The target is a PepSY domain-containing protein from Hymenobacter.

Target sequence: MSSIPSRQPASTAAAASTEAQARAAVVRFVMQQPNAALYQLDSARVLEVDDHWQILVPRTDWAGRMPNKAAFDVDKQTGAVSPLAVK

Starting minibinder sequence: MTMEEFVEIVKKEFRKAVNDIHEKHGVSKEDLEEVANYYIDRMERFLEDNFNKKDPTLIAARWLRGFKELYA

Modelled complex:
């Protein structure tokens, strides 16, 4: 019994071929950040463009400014999440 | 067409978007150009690996739409 604990295929990005999978990939990426609580993940805007997603997540500390969202590029095939350095 | 020629065409589209966003929302052109240049740089990195493998207009659309949506 015992068998399956810490070998984590989830540490390798899984495919993100659906919107739900892409959102989950961004959630997993953000939850590794020290400021994760600032990201309003339930309010994310999702753009699908060809073989990638662009996901835009409002941040609570950016309320009232423009832009007020953090942006992420997600590869559909690999699930790789790349944060975009927006101001 | 070369990748460099294609990138120059897409840069013109980013400049148009910068001007439109500035006029519509009042974000400074300096801030908009900084973000646009970052998006263009990211687009170029992907084009370097993919220009002859994929339709480059799809790559450009990804980055241009993403840029515009930041300010939508």
């Amino acid at each position: 019994m015992s068998s399956i604990p810490s070998r984590q295929p989830a540490s390798t990005a899984a495919a993100a071929s659906t919107e739900a999978q892409a959102r989950a990939a961004v959630v997993r990426f953000v939850m590794q950040q020290p400021n994760a609580a600032l990201y309003q993940l339930d309010s994310a805007r999702v753009l699908e463009v060809d073989d990638h997603w662009q996901i835009l997540v409002p941040r609570t500390d950016w309320a009232g400014r423009m832009p007020n969202k953090a942006a992420f590029d997600v590869d559909k095939q690999t699930g790789a999440v790349s944060p975009l350095a927006v101001k | 067409m070369t990748m460099e020629e294609f990138v120059e065409i897409v840069k013109k589209e980013f400049r148009k978007a910068v001007n439109d966003i500035h006029e519509k929302h009042g974000v400074s052109k300096e801030d908009l150009e900084e973000v646009a240049n970052y998006y263009i740089d990211r687009m170029e990195r992907f084009l370097e690996d993919n220009f002859n493998k994929k339709d480059p207009t799809l790559i450009a659309a990804r980055w241009l739409r993403g840029f515009k949506e930041l300010y939508a």

Every structure and outcome here is a computed prediction, and none rests on a binding measurement.

## Trial 1: D31F/E34D/R62I

The D31F/E34D/R62I change is predicted to hurt binding badly. On the binder's second helix, Phe31 settles against target Lys87, and Asp34 keeps the salt bridge Glu34 made to that lysine. On the third helix, Arg62 had lain against target Val49, His52 and Gln54, hydrogen bonding to the histidine, whereas Ile62 reaches only Val49. Losing that long, polar side chain may be the cost, though the edits are not tested separately.

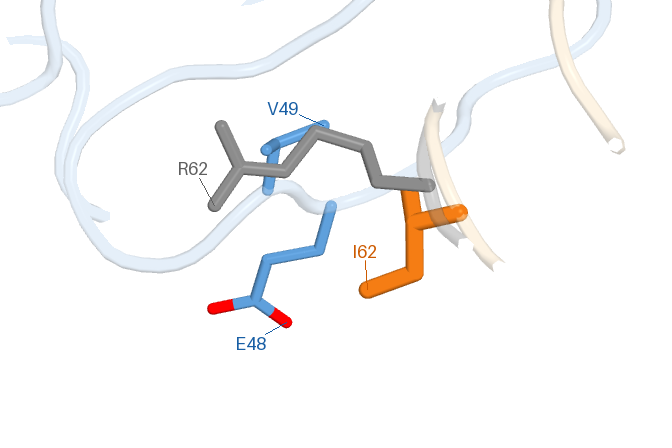
R62I near target Glu48 and Val49, with the old binder laid onto the new pose, the old side chain in gray, the new one in orange and target residues in blue. In every panel, a dashed line is a polar contact in that particular model; the text follows the consensus of the predictions, so the two can differ.

## Trial 2: E69D

Under E69D, predicted affinity moves downward. The binder's Glu69, on the third helix, forms a salt bridge with target Arg45 and rests against Leu47 and Leu56. Aspartate keeps the bridge and the Leu47 contact, but loses Leu56, and the binder shifts. With the charge unchanged, glutamate's extra reach seems to matter.

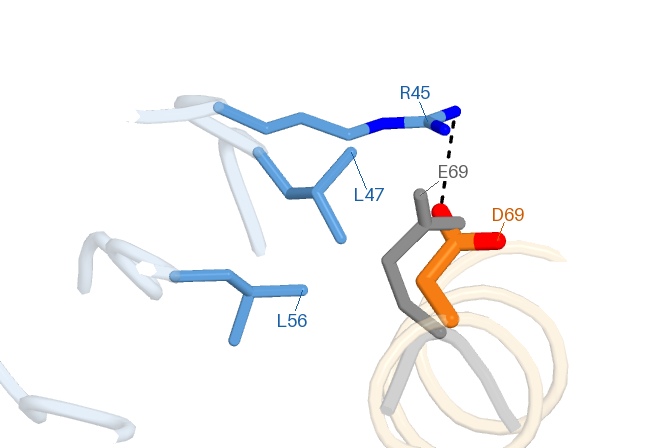
E69D with target Arg45, Leu47 and Leu56.

## Trial 3: L58N

With L58N, the binder's modelled hold on the target loosens. Leu58, on the binder's third helix, leans on target Asp50, while the more polar asparagine finds no lasting partner. The binder moves, and its Lys54 loses a salt bridge to target Asp51. Leucine may help seat the helix in this pose, so the starting design remains the incumbent.

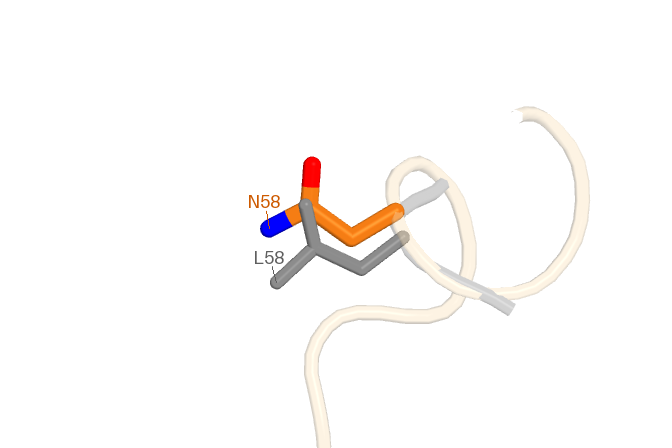
L58N, with the old binder laid onto the new pose.

## Trial 4: R42Q/F46K/Y71M

If R42Q/F46K/Y71M is introduced, the predicted verdict is severe impairment. In the incumbent, binder Arg42 only grazes the target, Phe46 meets target His52, and Tyr71 covers target Met66 and Pro67. The variant cannot be placed reliably, so its contacts are unknown. Removing two aromatic rings from the interface is a plausible cause.

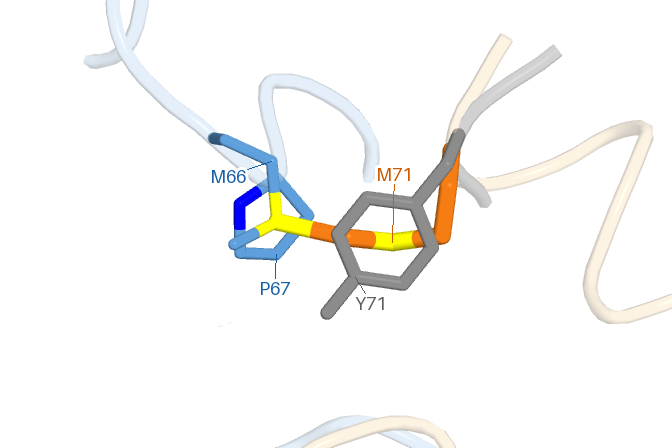
Y71M with target Met66 and Pro67.

## Trial 5: W63Y

W63Y likely makes the binder much tighter than the incumbent. Trp63, on the binder's third helix, sat against target Asp73 and Leu84. The smaller tyrosine lies against Val49 and His52 instead, and the binder repositions, with its Tyr38 hydrogen bonding to target Asp73 and its Tyr39 to target Gln54.

The bulky indole may have prevented a better fit. Movement alone is not the explanation, since trials 2 and 3 also bring binder Tyr39 to target Gln54. W63Y is carried forward.

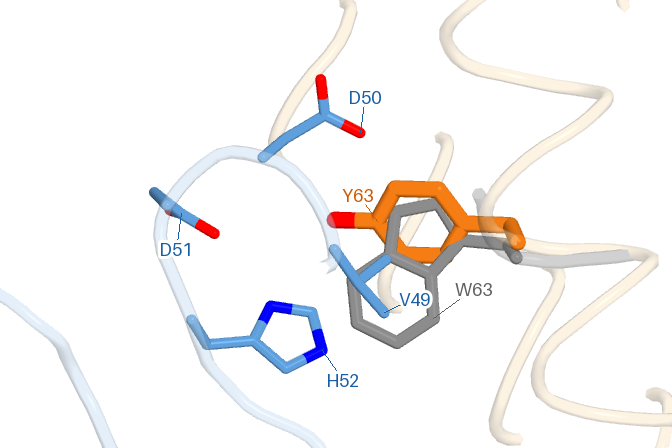
W63Y with target Val49, Asp50, Asp51 and His52, the old binder laid onto the new pose.

## Trial 6: A72W

Next to the incumbent, the A72W variant is expected to bind about equally well. Ala72, the binder's last residue, makes a backbone hydrogen bond to target Lys69. Tryptophan merely brushes Met66, Asn68 and Lys69, so its large surface apparently goes unused. The edit is not kept.

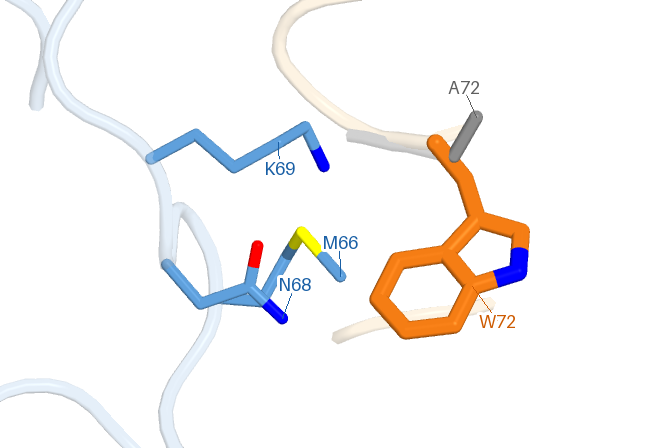
A72W with target Met66, Asn68 and Lys69.

## Trial 7: I59Y

The I59Y change hurts predicted binding. Ile59, on the binder's third helix, rests on target Asp50. Tyrosine keeps that contact and adds Val49, while binder Tyr63 gains a hydrogen bond to Asp50. These added contacts do not explain the decline, though the site may prefer a compact side chain.

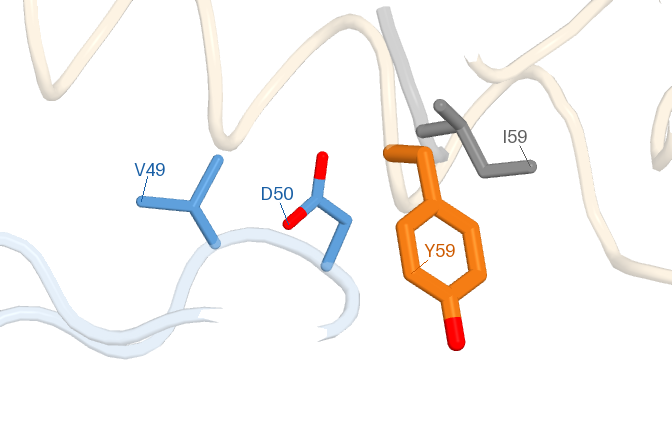
I59Y with target Val49 and Asp50.

## Trial 8: Y71L

Under Y71L, computed affinity drops steeply. Tyr71, at the end of the binder's third helix, spreads over target Met66 and Pro67, whereas leucine hardly reaches the methionine. Neighbouring Leu70 also loses its contact with target Val86. Aromatic rings pair well with methionine and proline, and greasiness alone seems a poor substitute.

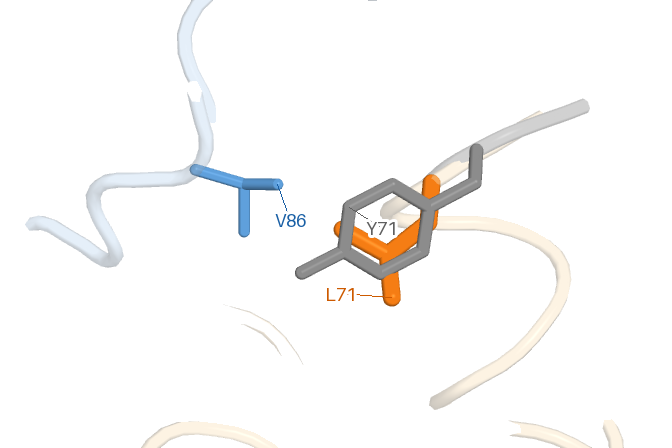
Y71L near target Val86, with the old binder laid onto the new pose.

## Trial 9: H25R/Y38E/G66S

With H25R/Y38E/G66S, the predicted hold loosens. Binder Arg25 touches target Met66 as the histidine did. Glu38 stays on target Leu84 but gives up the tyrosine's hydrogen bond to Asp73, whose negative charge may repel it. Ser66 presses on target Gln54 where glycine made a backbone hydrogen bond, and binder Tyr39 loses Gln54 too. Either disturbance could contribute.

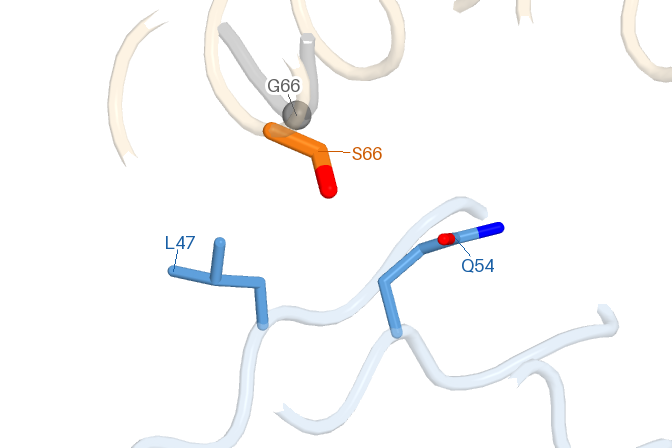
G66S with target Leu47 and Gln54.

## Trial 10: D31M/Y39W/Y71F

If D31M/Y39W/Y71F is introduced, the model forecasts major impairment. The binder shifts, and its residue 31 moves from target Lys87 to Pro67. Trp39 trades tyrosine's hydrogen bond to target Gln54 for one to the Ala85 backbone and adds contact with Ala71. Phe71 still covers target Met66 and Pro67. The larger ring at 39 may force the move, but no single edit can be blamed.

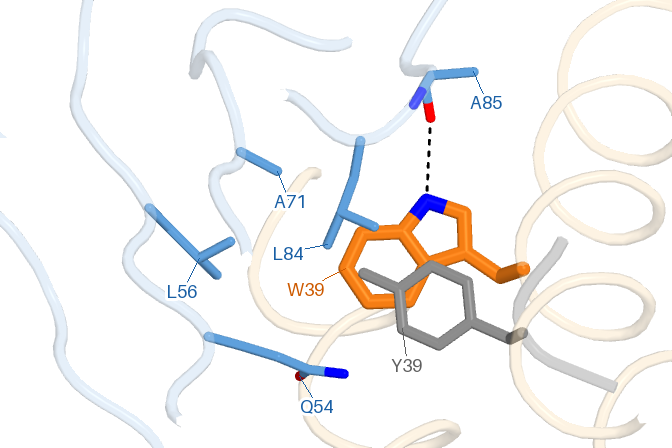
Y39W with target Gln54, Leu56, Ala71, Leu84 and Ala85.

## Trial 11: Y39S/R62F/L70E

Y39S/R62F/L70E likely makes the binder far looser than the incumbent. The edits remove binder Tyr39's hydrogen bond to target Gln54 and Arg62's salt bridge to target Asp50, and put a charge where Leu70 met target Val86. No dependable binding mode emerges. A carboxylate is a poor match for a nonpolar patch, but all three edits could play a part.

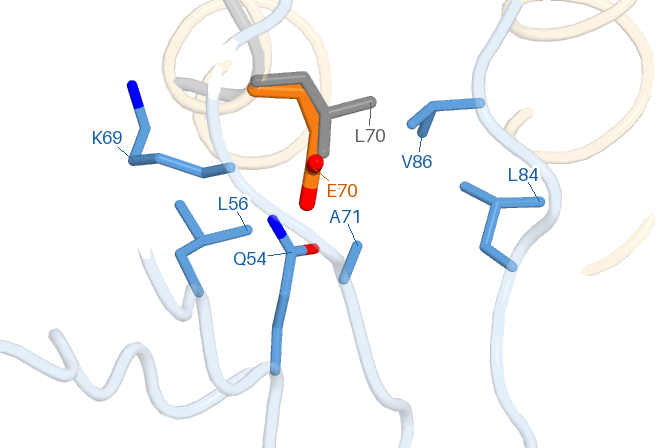
L70E with target Gln54, Leu56, Lys69, Ala71, Leu84 and Val86, the variant laid onto the earlier design's pose.

## Trial 12: I59K

Next to the incumbent, the I59K variant is predicted to bind much worse. Binder Lys59 touches target Asp50 as isoleucine did and adds a salt bridge, while binder Tyr39 slips off target Leu84. The contacts hardly account for so large a loss. Asp50 already pairs with binder Arg62, so another positive charge may offer little in exchange for a compact nonpolar side chain.

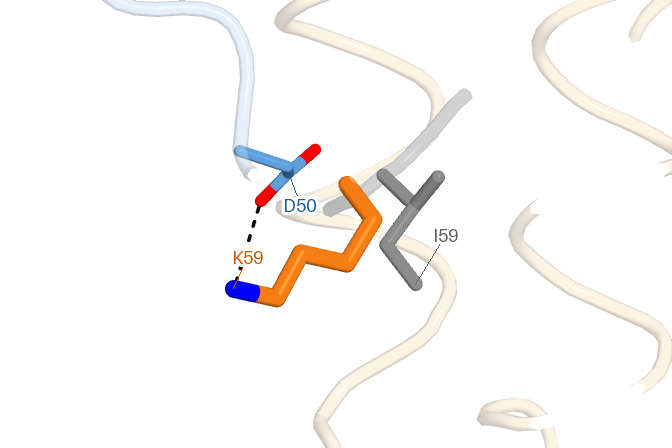
I59K with target Asp50.

## Trial 13: I59V/R65A/G66A

The I59V/R65A/G66A change is roughly neutral for predicted binding. Along the binder's third helix, Val59 preserves the contact with target Asp50, and Ala66 preserves the backbone hydrogen bond to target Gln54. Ala65 removes a positive charge that sat close to target Arg45, yet no net benefit appears. None of these edits is adopted.

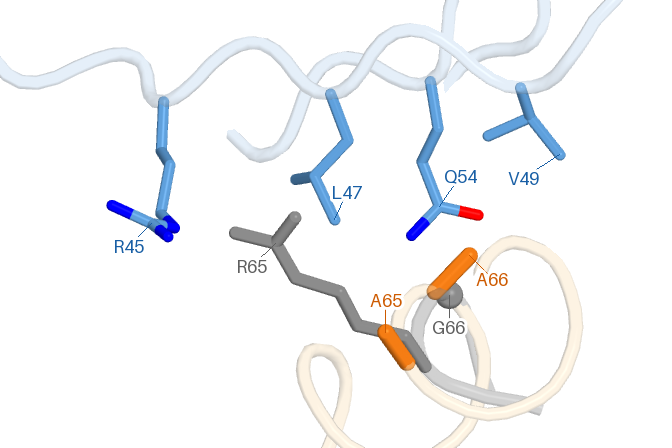
G66A and R65A with target Arg45, Leu47, Val49 and Gln54.

## Trial 14: R15K/Y38F/G66A

Under R15K/Y38F/G66A, predicted affinity moves upward. Binder residue 15, on the first helix, has no regular target contact before or after. Phe38 stays on target Leu84 without the hydrogen bond to Asp73, which is evidently dispensable. Ala66 retains the backbone bond to target Gln54, and binder Tyr71 gains a hydrogen bond to the backbone of target Lys87.

Alanine may steady the helix better than glycine, but G66A was also in the neutral trial 13, so the credit cannot be assigned. All three edits join W63Y in the incumbent.

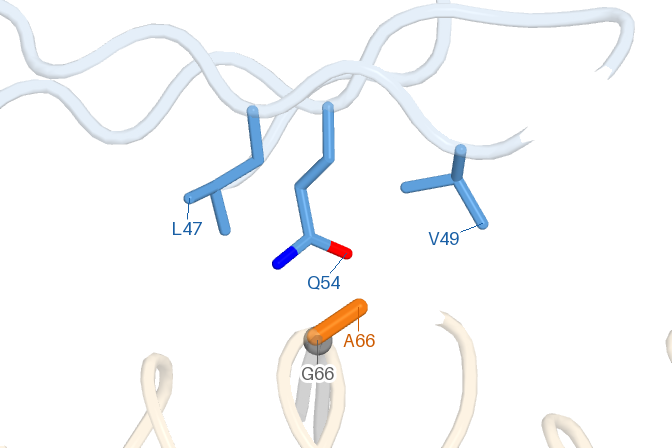
G66A with target Leu47, Val49 and Gln54.

## Trial 15: L70A

With L70A, the computed hold loosens sharply. Binder Leu70 sits on target Val86, while alanine only skims Gln54, Leu56, Pro67 and Ala71. Further along the helix, binder Ile59 and Tyr63 lose target Asp50 and His52, respectively. A methyl group probably leaves this largely nonpolar hollow underfilled.

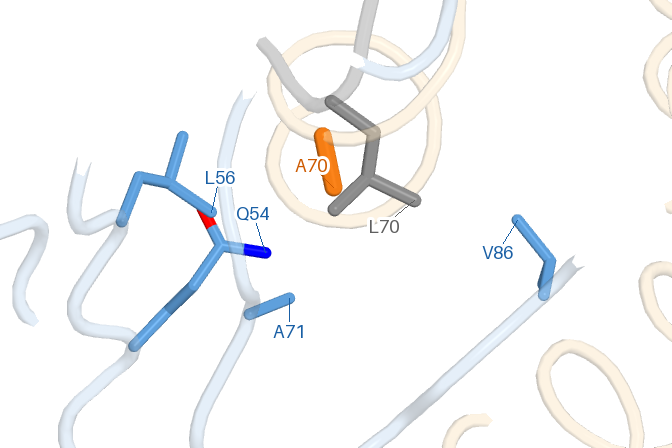
L70A with target Gln54, Leu56, Ala71 and Val86.

## Trial 16: E48D/A60G/L70I

If E48D/A60G/L70I is introduced, the expected verdict is essentially no change. Binder positions 48 and 60 stay clear of the target. Ile70 keeps leucine's contact with target Val86 and adds Ala71. Set beside L70A, this suggests that nonpolar bulk matters more here than the exact branching. The incumbent stays.

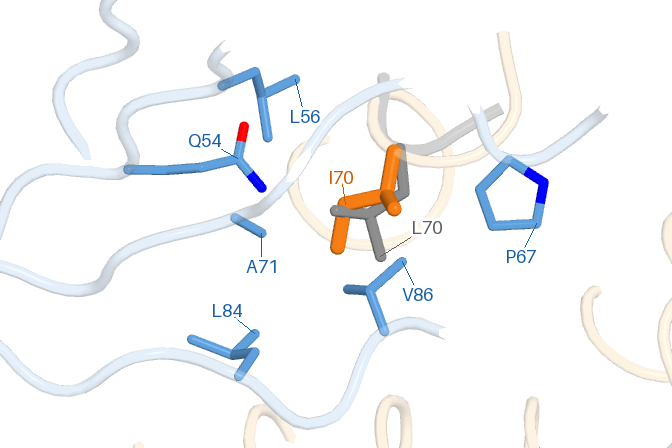
L70I with target Gln54, Leu56, Pro67, Ala71, Leu84 and Val86.

## Trial 17: Y63L

Y63L likely leaves the binder neither tighter nor looser than the incumbent. Binder Leu63 holds on to target Val49 but lets go of His52, while binder Val35 picks up target Val86. The gain in trial 5 may therefore owe more to shedding tryptophan's bulk than to tyrosine's ring or hydroxyl. Tyr63 is retained.

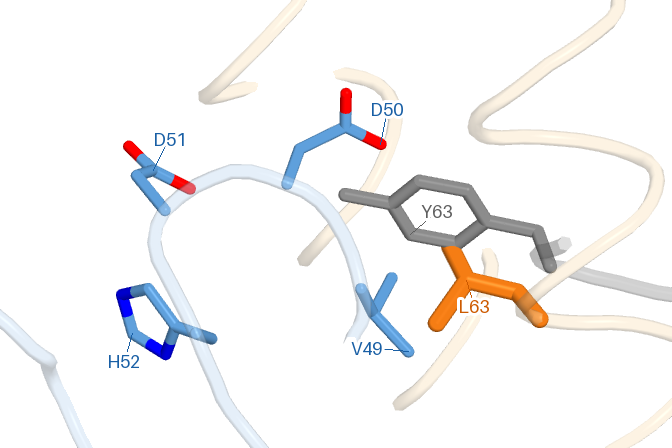
Y63L with target Val49, Asp50, Asp51 and His52.

## Trial 18: V35Q/Y39H/R65K

Next to the incumbent, the V35Q/Y39H/R65K variant binds about equally well in the model. Where binder Val35 scarcely met the target, glutamine hydrogen bonds to the Ala85 backbone and touches Val86. His39 keeps tyrosine's hydrogen bond to target Gln54, and Lys65 leaves a positive charge beside target Arg45. Binder Tyr71 loses its bond to the target Lys87 backbone, so gains and losses may cancel. The edits are set aside.

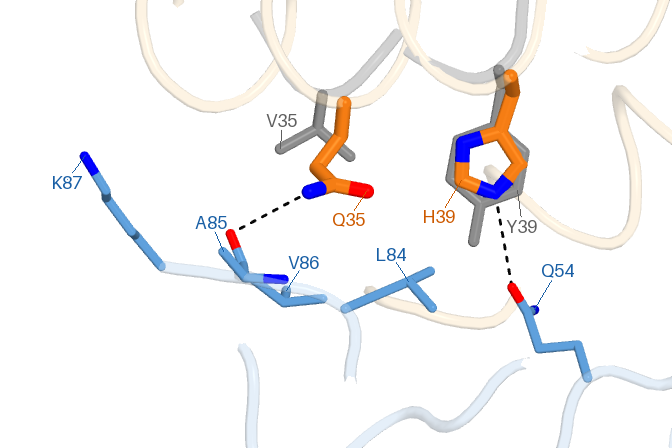
V35Q and Y39H with target Gln54, Leu84, Ala85, Val86 and Lys87.

## Trial 19: D31E/Y63W/A66L

The D31E/Y63W/A66L change is predicted to hurt binding severely. Binder residue 31 leaves target Lys87, and Trp63 returns to target Leu84, abandoning Val49 and His52. Leu66 contacts target Gln54, Leu56 and Ala71 in place of alanine's backbone hydrogen bond. The binder shifts, and its Arg42 loses a salt bridge to target Asp73. Trial 5 makes tryptophan a suspect, though leucine may add crowding.

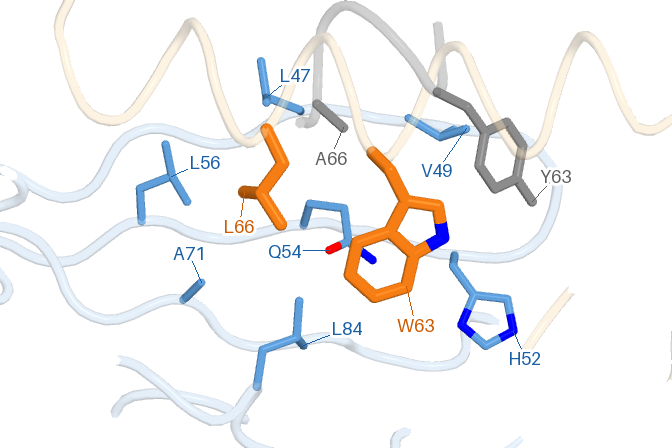
A66L and Y63W with target Leu47, Val49, His52, Gln54, Leu56, Ala71 and Leu84.

## The best design

The best design comes from trial 14 and carries R15K/Y38F/W63Y/G66A. It is predicted to bind far better than the start, with a confidently modelled interface.

Final sequence: MTMEEFVEIVKKEFKKAVNDIHEKHGVSKEDLEEVANFYIDRMERFLEDNFNKKDPTLIAARYLRAFKELYA

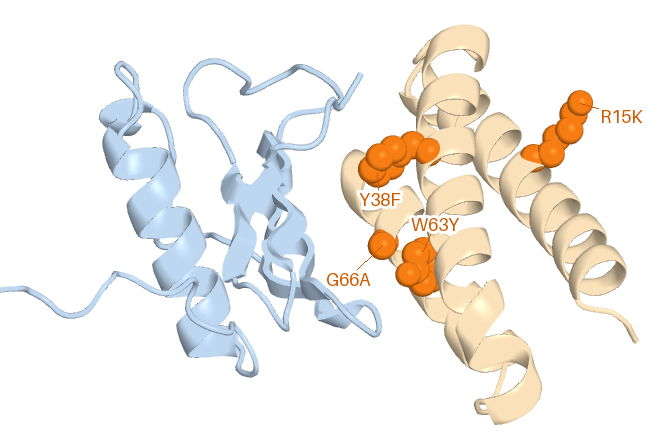
The whole final complex, with the target in pale blue, the binder in pale orange and side chains that differ from the start as orange spheres.

## What this target wants

The predictions favor a binder whose third helix carries much of the interface. Its end needs a bulky aliphatic residue at 70, leucine or isoleucine, against target Val86, and a ring such as Tyr71 over target Met66 and Pro67. Glutamate is preferred to aspartate at binder position 69, facing target Arg45. Position 63 suits tyrosine or leucine against target Val49. Near target Asp50, the models favor a compact nonpolar residue at binder position 59, with Arg62 supplying the salt bridge.

Evidence from combined edits is less certain. It supports a small residue at binder position 66, tyrosine or histidine at 39 to hydrogen bond with target Gln54, and an aromatic at 38 on target Leu84. Binder Glu34 and Arg42 pair with target Lys87 and Asp73 in the final model, though neither is tested alone.

On the binder, the predictions argue against tryptophan at 63, lysine or tyrosine at 59, alanine at 70, leucine at 71 and, in the starting pose, asparagine at 58. An added salt bridge or a larger side chain is no guarantee of a better fit.